# Minibinder recognition of a CheW-like domain

The target is a CheW-like domain-containing protein from Pseudomonadota.

Target sequence: MADIQTPEDIISLLQDMERRSKQKAAGLEQQEDMGETWTAIGFRIGEQHYVIPLSDSREVFPLPEQVTPVPKAQSWVFGIVNLRGELLPVFDLNLYLHGKASKVSKRSRVMVINHSDLSTGVLVDEVFGLKHFQQEPGPIASSRPVNLTPYLTGSVFQQDRGWDVFSFHKLINDPRFMNAAA

Starting binder sequence: SEEERQAVIDEVQRTLEAIAEIRQSHAEVGLRIAALEDMSYDQLEDILRYNRRKLARAKRAQQ

Co-folded model of the target and the binder:
């Protein structure tokens, strides 16, 4: 479409623009319900599989070998990482949600929560990368632990697997999680 | 020297507390302060530089 050389090219372009405009208007009227793709990051904590919206994470990196312990903190405070001068607390999410310390491995990752004021990381057991979904999330899956449910916003299904939609925003706004000094 | 290291720790602490006061958010400040004792001088200088920039941003946001 770099070159428009004939009247028929112009008419075709205008018809295509009109079609896209009508389709977009119809989509806007129903957009809250359907029709948009969205992108998430998939990750695992224990045997459970989660996604977060891509915008919830600032960055993801392997757990460094040198993590500074914090004395007298709650047990789920894994430690502090110096991320290019940023003092980043890293919280063991498995321990917080399920009472089981994460088993650190080469697959372990720190996910940094995207927030303008807070520097907070969460330790997860594995990150699967980007996931693309054609549908809005469904309702929160039933029979989830009471400690987990406050942080869920829905569920999705992809490639024969259910994924809980997790909200890092709900997590960092919860004083039970963020008041980590003992 | 250890005296110089402690001076940087004290300045980092004051900077963190100033940011927390502006933002009215004192969560995590204690965790960060407690970790400073185990950090090297070079790390502490990097941390101070980072937090001074953060403080400057927070002060501008008050305007």
């Amino acid at each position: 479409m770099a070159d428009i050389q004939t009247p028929e090219d112009i008419i075709s372009l205008l018809q295509d623009m009109e079609r896209r405009s009508k389709q977009k208007a119809a989509g806007l009227e129903q957009q809250e319900d359907m029709g948009e793709t969205w992108t998430a990051i998939g990750f695992r904590i224990g045997e459970q599989h989660y996604v977060i919206p891509l915008s919830d994470s600032r960055e993801v990196f392997p757990l460094p070998e040198q993590v500074t312990p914090v004395p007298k903190a709650q047990s789920w405070v894994f430690g502090i990482v110096n991320l290019r001068g940023e003092l980043l607390p890293v919280f063991d999410l498995n321990l917080y949600l399920h009472g089981k310390a994460s088993k650190v491995s080469k697959r372990s990752r720190v996910m940094v929560i995207n927030h303008s004021d807070l520097s907070t990381g969460v330790l997860v057991d594995e990150v699967f990368g980007l996931k693309h979904f054609q549908q809005e999330p469904g309702p929160i899956a039933s029979s989830r632990p009471v400690n987990l449910t406050p942080y869920l916003t829905g569920s999705v299904f992809q490639q024969d697997r259910g994924w809980d939609v997790f909200s890092f925003h709900k997590l960092i706004n919860d004083p039970r999680f963020m008041n980590a000094a003992a | 020297s250890e005296e110089e290291r402690q001076a940087v720790i004290d300045e980092v602490q004051r900077t963190l507390e100033a940011i927390a006061e502006i933002r009215q958010s004192h969560a995590e400040v204690g965790l960060r302060i407690a970790a400073l004792e185990d950090m090297s001088y070079d790390q502490l200088e990097d941390i101070l530089r980072y937090n001074r920039r953060k403080l400057a941003r927070a002060k501008r946001a008050q305007q």

All structures and outcomes here are computed predictions, untested by experiment.

## The loop at binder position 28 and helix 3

The first variant combines E28Y, I47E and N51T. In the starting binder, E28 lies against target P89 and M178 and hydrogen-bonds to T120, I47 rests on target N82, G85 and L87, and N51 grazes G85. The essential point is that the trio weakens the predicted interaction. The variant cannot be placed reliably on the target, so contacts offer no explanation.

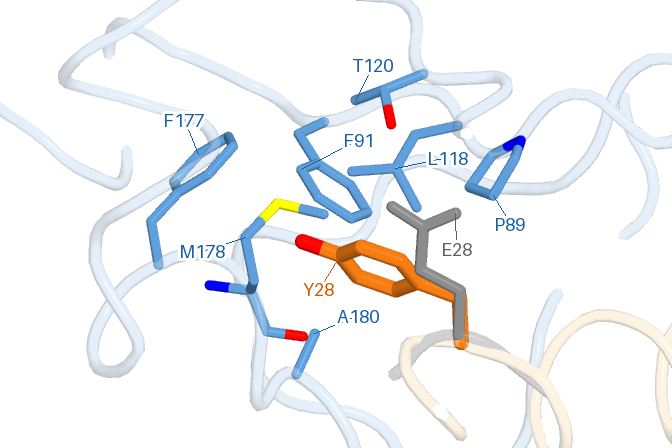
E28Y laid onto the starting pose near target P89, T120 and M178, with the old side chain gray, the new one orange and target residues blue. Dashes in these pictures mark polar contacts in a single prediction; only those that persist from model to model count as bonds in the text.

E28F alone replaces the same glutamate beside target P89, T120 and M178. The predicted change in binding is a large increase, and this variant becomes the current lead. The ring contacts those three residues plus target F91 and L118, while binder L36 reaches target L87. This mostly nonpolar patch probably suits a phenyl ring better than a carboxylate, which is costly to strip of water.

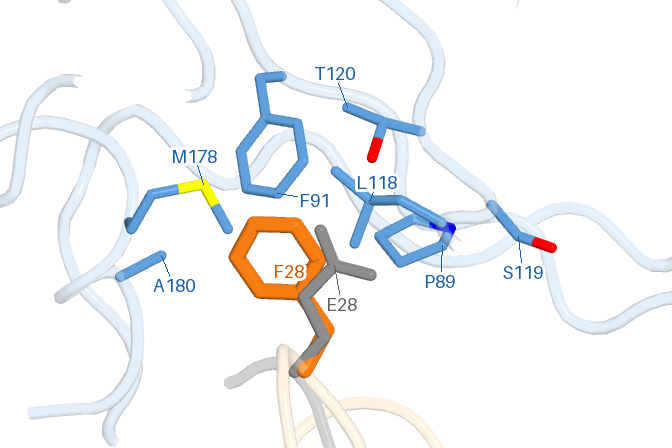
E28F among target P89, F91, L118, T120 and M178.

A27L, D46A and Y50W come together. Binder A27 brushes target L118 and M178, D46 brushes target G85, and Y50 covers target G85 and E86. This variant is expected to bind far more weakly than the current lead. L27 meets target M178, W50 keeps the tyrosine's partners, and A46 has no stable contact. Elsewhere, some helix 2 packing and binder R23's salt bridge disappear, but no single mutation can be blamed.

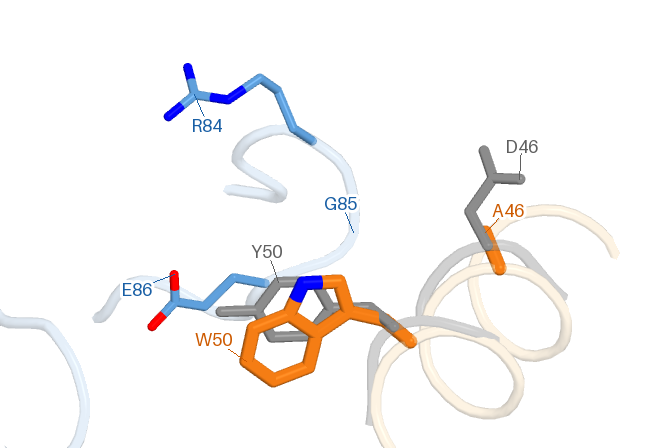
Y50W and D46A beside target R84, G85 and E86.

## The target surfaces around F91 and L87

L31I alters a helix 2 leucine lodged among target V70, V77, F91, A180 and A181. Once it is introduced, the modelled interaction stays about the same. Isoleucine trades target V77 for I80 and P89, apparently exchanging one set of nonpolar contacts for a comparable one.

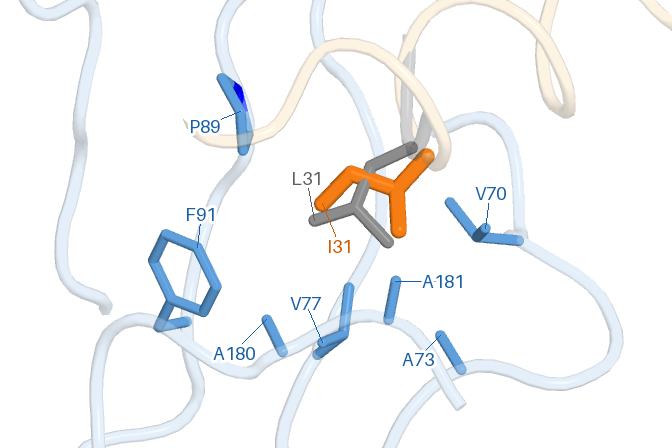
L31I among target V70, V77, P89 and F91.

D46S removes a helix 3 charge that only skims target G85. In this variant, the binder's predicted hold is essentially unchanged. Serine forms a hydrogen bond to target N82, which may be worth little more than the bonds to water it replaces.

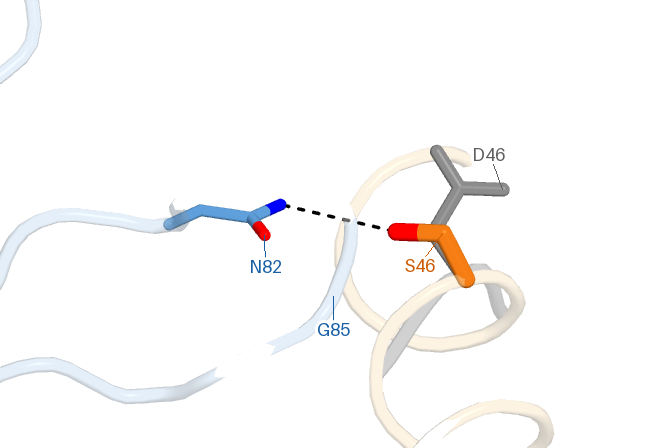
D46S near target N82 and G85.

F28M replaces the ring seated on target P89, F91, L118, T120 and M178. The computed verdict is far worse. Methionine keeps all these partners except L118, which suggests that nonpolar character is not enough and that a broad, rigid ring fills the site better than a flexible chain.

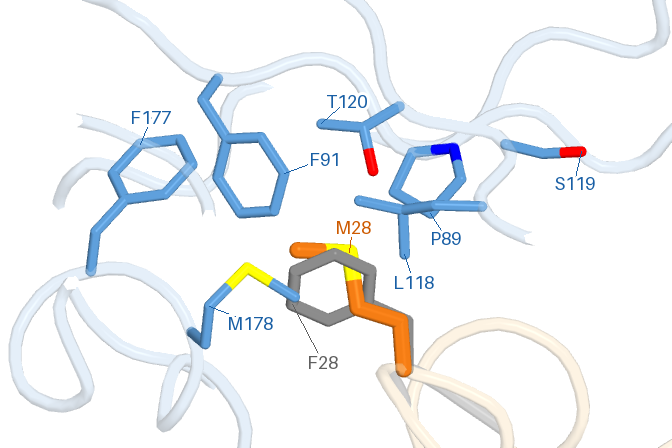
F28M among target P89, F91, L118 and M178.

I47S puts a small polar residue where isoleucine touches target N82, G85 and L87. What matters here is that predicted binding hardly moves. Serine retains only L87, and binder A35 and L36 also lose contacts, so the isoleucine's bulk seems dispensable.

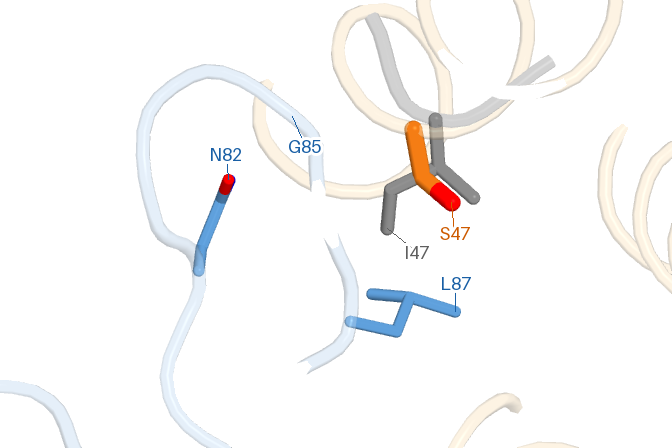
I47S beside target N82, G85 and L87.

L31V, R32V and L36V shorten three helix 2 side chains, the first in the target's V70 and F91 patch and the others on target L87. The variant is predicted to bind more weakly than the current lead. V31 keeps only target V70 and A181, V32 adds target P89, and V36 scarcely reaches L87. Lost nonpolar packing is a plausible cause, though the three effects cannot be separated.

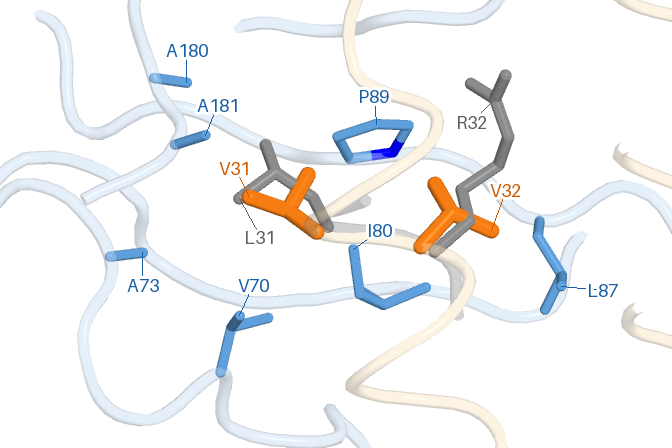
L31V and R32V near target V70, L87, P89 and A181.

L31I, L36M and Y50F change the same two leucines and the tyrosine over target G85 and E86. With all three in place, the modelled interaction weakens sharply. M36 and F50 keep their predecessors' partners, while I31 gains target I80 and P89 but loses V77, F91 and A180. Since L31I alone is neutral, the cost probably involves the other mutations or the combination.

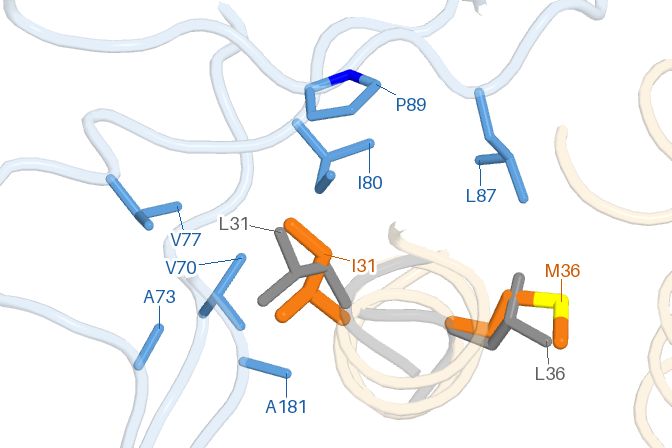
L31I and L36M near target V70, I80, L87 and P89.

## Target D117 and the strands bearing I80 and L87

R23Q replaces the helix 1 arginine that forms a salt bridge with target D117. The binder's computed grip is much the same. Glutamine rests against D117 without pairing charges, which suggests that the bridge adds little.

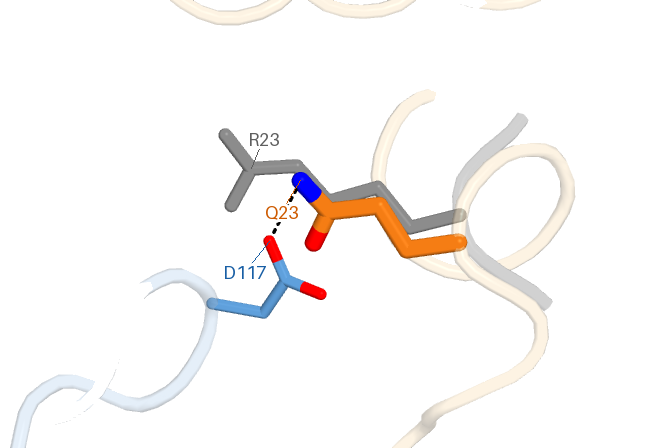
R23Q beside target D117.

R23S swaps that same partner of target D117 for a much shorter residue. The prediction is no real difference. Serine hardly reaches the aspartate, so even packing here appears optional.

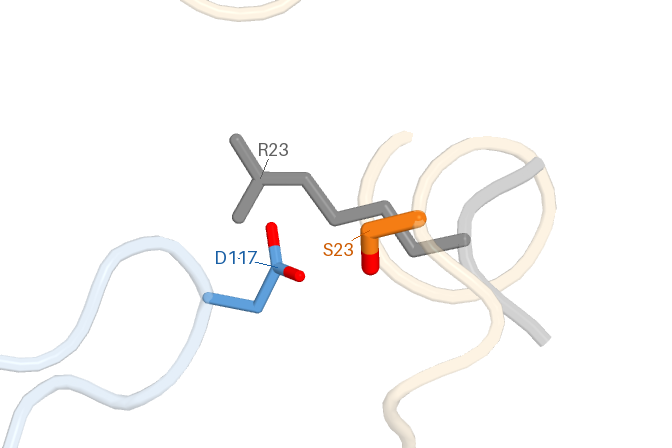
R23S beside target D117.

R32L changes a helix 2 arginine that, in the current lead, leans on target L87. The point to note is that it strengthens the predicted interaction, and it joins E28F in the current lead. Leucine contacts target I80, L87 and P89, and binder R23 gains a hydrogen bond to the target's D117 backbone. A compact hydrocarbon likely matches these nonpolar neighbours better than a long, charged chain.

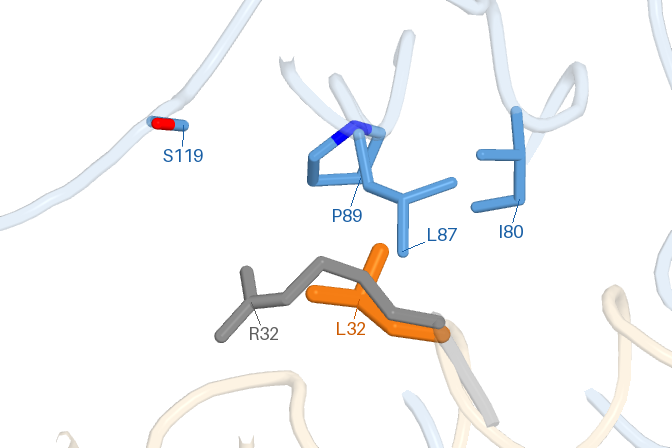
R32L among target I80, L87, P89 and S119.

R23K keeps the positive charge where arginine now pairs with target D117 and bonds to its backbone. The computed change in binding is negligible. Lysine preserves the salt bridge and drops the backbone bond, consistent with a tolerant position.

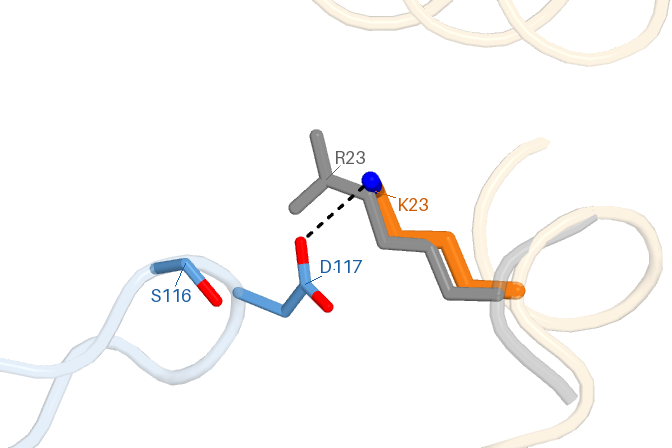
R23K near target S116 and D117.

## Helix 3 against target N82

I47L moves the branch point of the side chain touching target N82, G85 and L87. This variant is expected to bind much more weakly than the current lead. Leucine holds only L87, and binder L16, L32 and M39 each lose a contact. Serine gives up the same direct contacts harmlessly, so the cause may instead be that leucine's shape disturbs the surrounding fit.

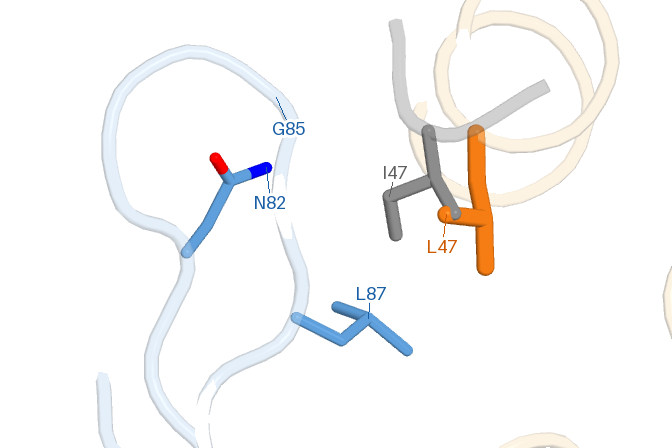
I47L beside target N82, G85 and L87.

S25N, D46S and I47A alter a loop serine with no stable target contact, an aspartate grazing target N82 and G85, and that same isoleucine. Once they are introduced, the predicted interaction strengthens, and all three enter the current lead. N25 hydrogen-bonds to the target's D117 backbone, S46 and the binder's Q43 backbone bond to target N82, and A47 touches target L87. Binder R23 shifts its backbone bond to target S116. The new polar contacts may outweigh some lost packing, but D46S alone is neutral on the earlier lead, and the credit cannot be divided.

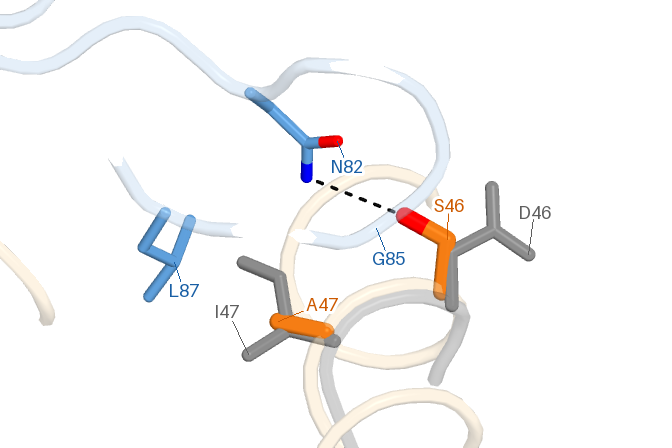
I47A and D46S beside target N82, G85 and L87.

## The face of helix 2

L36Y enlarges a leucine that now only skims target L87. The binder's modelled hold is far weaker. Tyrosine finds no stable partner, and binder N25 loses its bond to target D117, although binder L32 and D38 gain contacts. The larger ring may nudge the binder out of its preferred position.

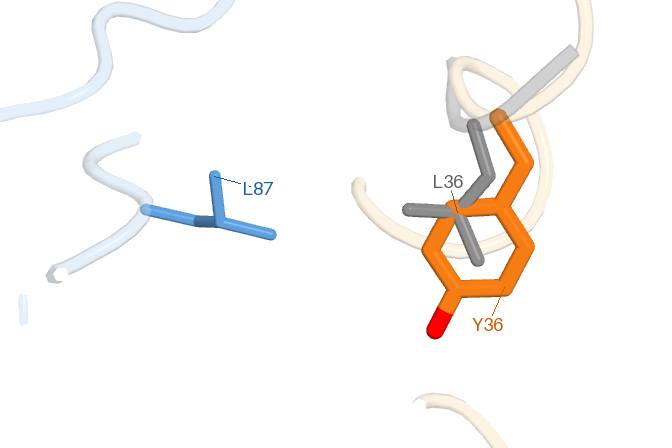
L36Y near target L87.

L32R, A34K and Y50W follow. Binder L32 sits on target I80 and L87, A34 on target P71, and Y50 on target G85 and E86. The computed verdict is a tie, so the current lead stays. R32 hydrogen-bonds to the target backbone at L87 and S119, K34 does so at K72 and A181, and W50 keeps the same partners. These bonds may offset the loss of leucine, though no effect is isolated.

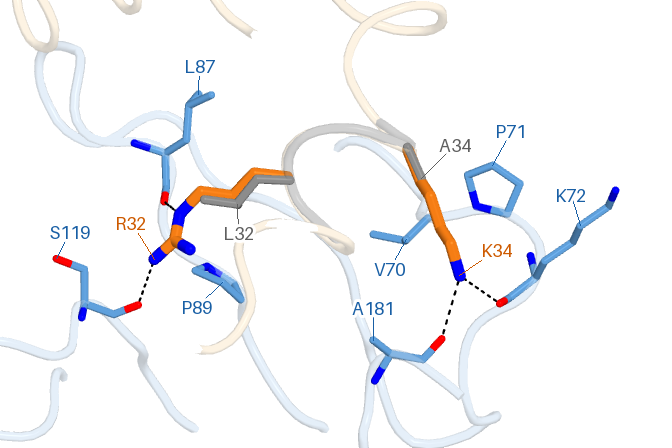
L32R and A34K near target P71, K72, L87, S119 and A181.

L31Y, L32R and D38E replace the leucine in the target's V70 and F91 patch, the leucine on target I80 and L87, and an aspartate brushing target T68 and P69. The upshot is a weaker predicted interaction. Y31 hydrogen-bonds to the target's A180 backbone, R32 again bonds to the target backbone, and E38 meets target T68, while binder R23 and A34 each lose a contact. Reversing the favorable R32L plausibly explains part of the decline.

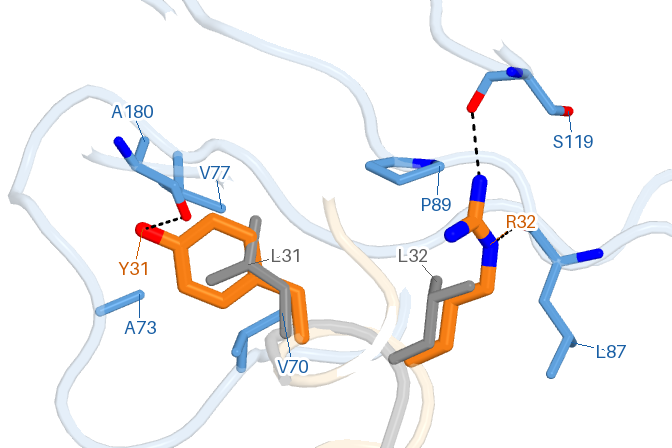
L31Y and L32R near target V70, L87, S119 and A180.

## The whole interface

The best design overall carries S25N, E28F, R32L, D46S and I47A. Its interface is modelled with confidence, and it is predicted to bind far better than the start.

Final binder sequence: SEEERQAVIDEVQRTLEAIAEIRQNHAFVGLLIAALEDMSYDQLESALRYNRRKLARAKRAQQ

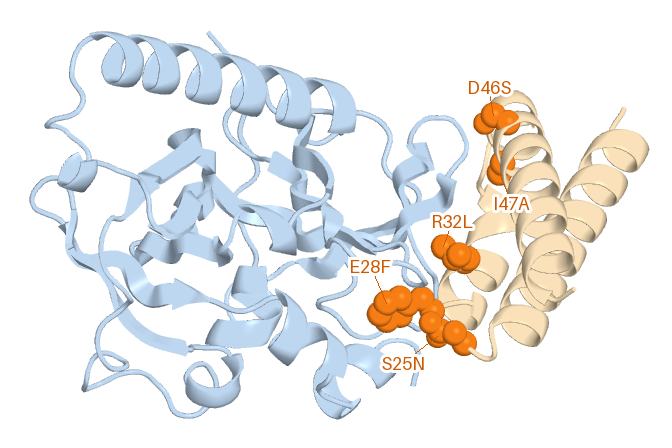
The final complex, with the target pale blue, the binder pale orange and side chains that differ from the start as orange spheres.

The predictions favor a well-fitted nonpolar core: phenylalanine at binder position 28 against target P89, F91, L118 and M178, leucine or isoleucine at 31 against target V70 and F91, and leucine at 32 against target I80 and L87. Binder M39 and Y50 extend the packing in the final design. Around this core, the predictions favor N25, S46 and A47 as a set, with hydrogen bonds to the target's D117 backbone and to N82, while position 23 accepts several polar residues.

They disfavor glutamate or methionine at 28, tyrosine at 36, leucine at 47, and valines at 31, 32 and 36 together. An extra hydrogen bond or salt bridge does not reliably improve predicted binding, and the shape of the nonpolar side chains appears to matter more.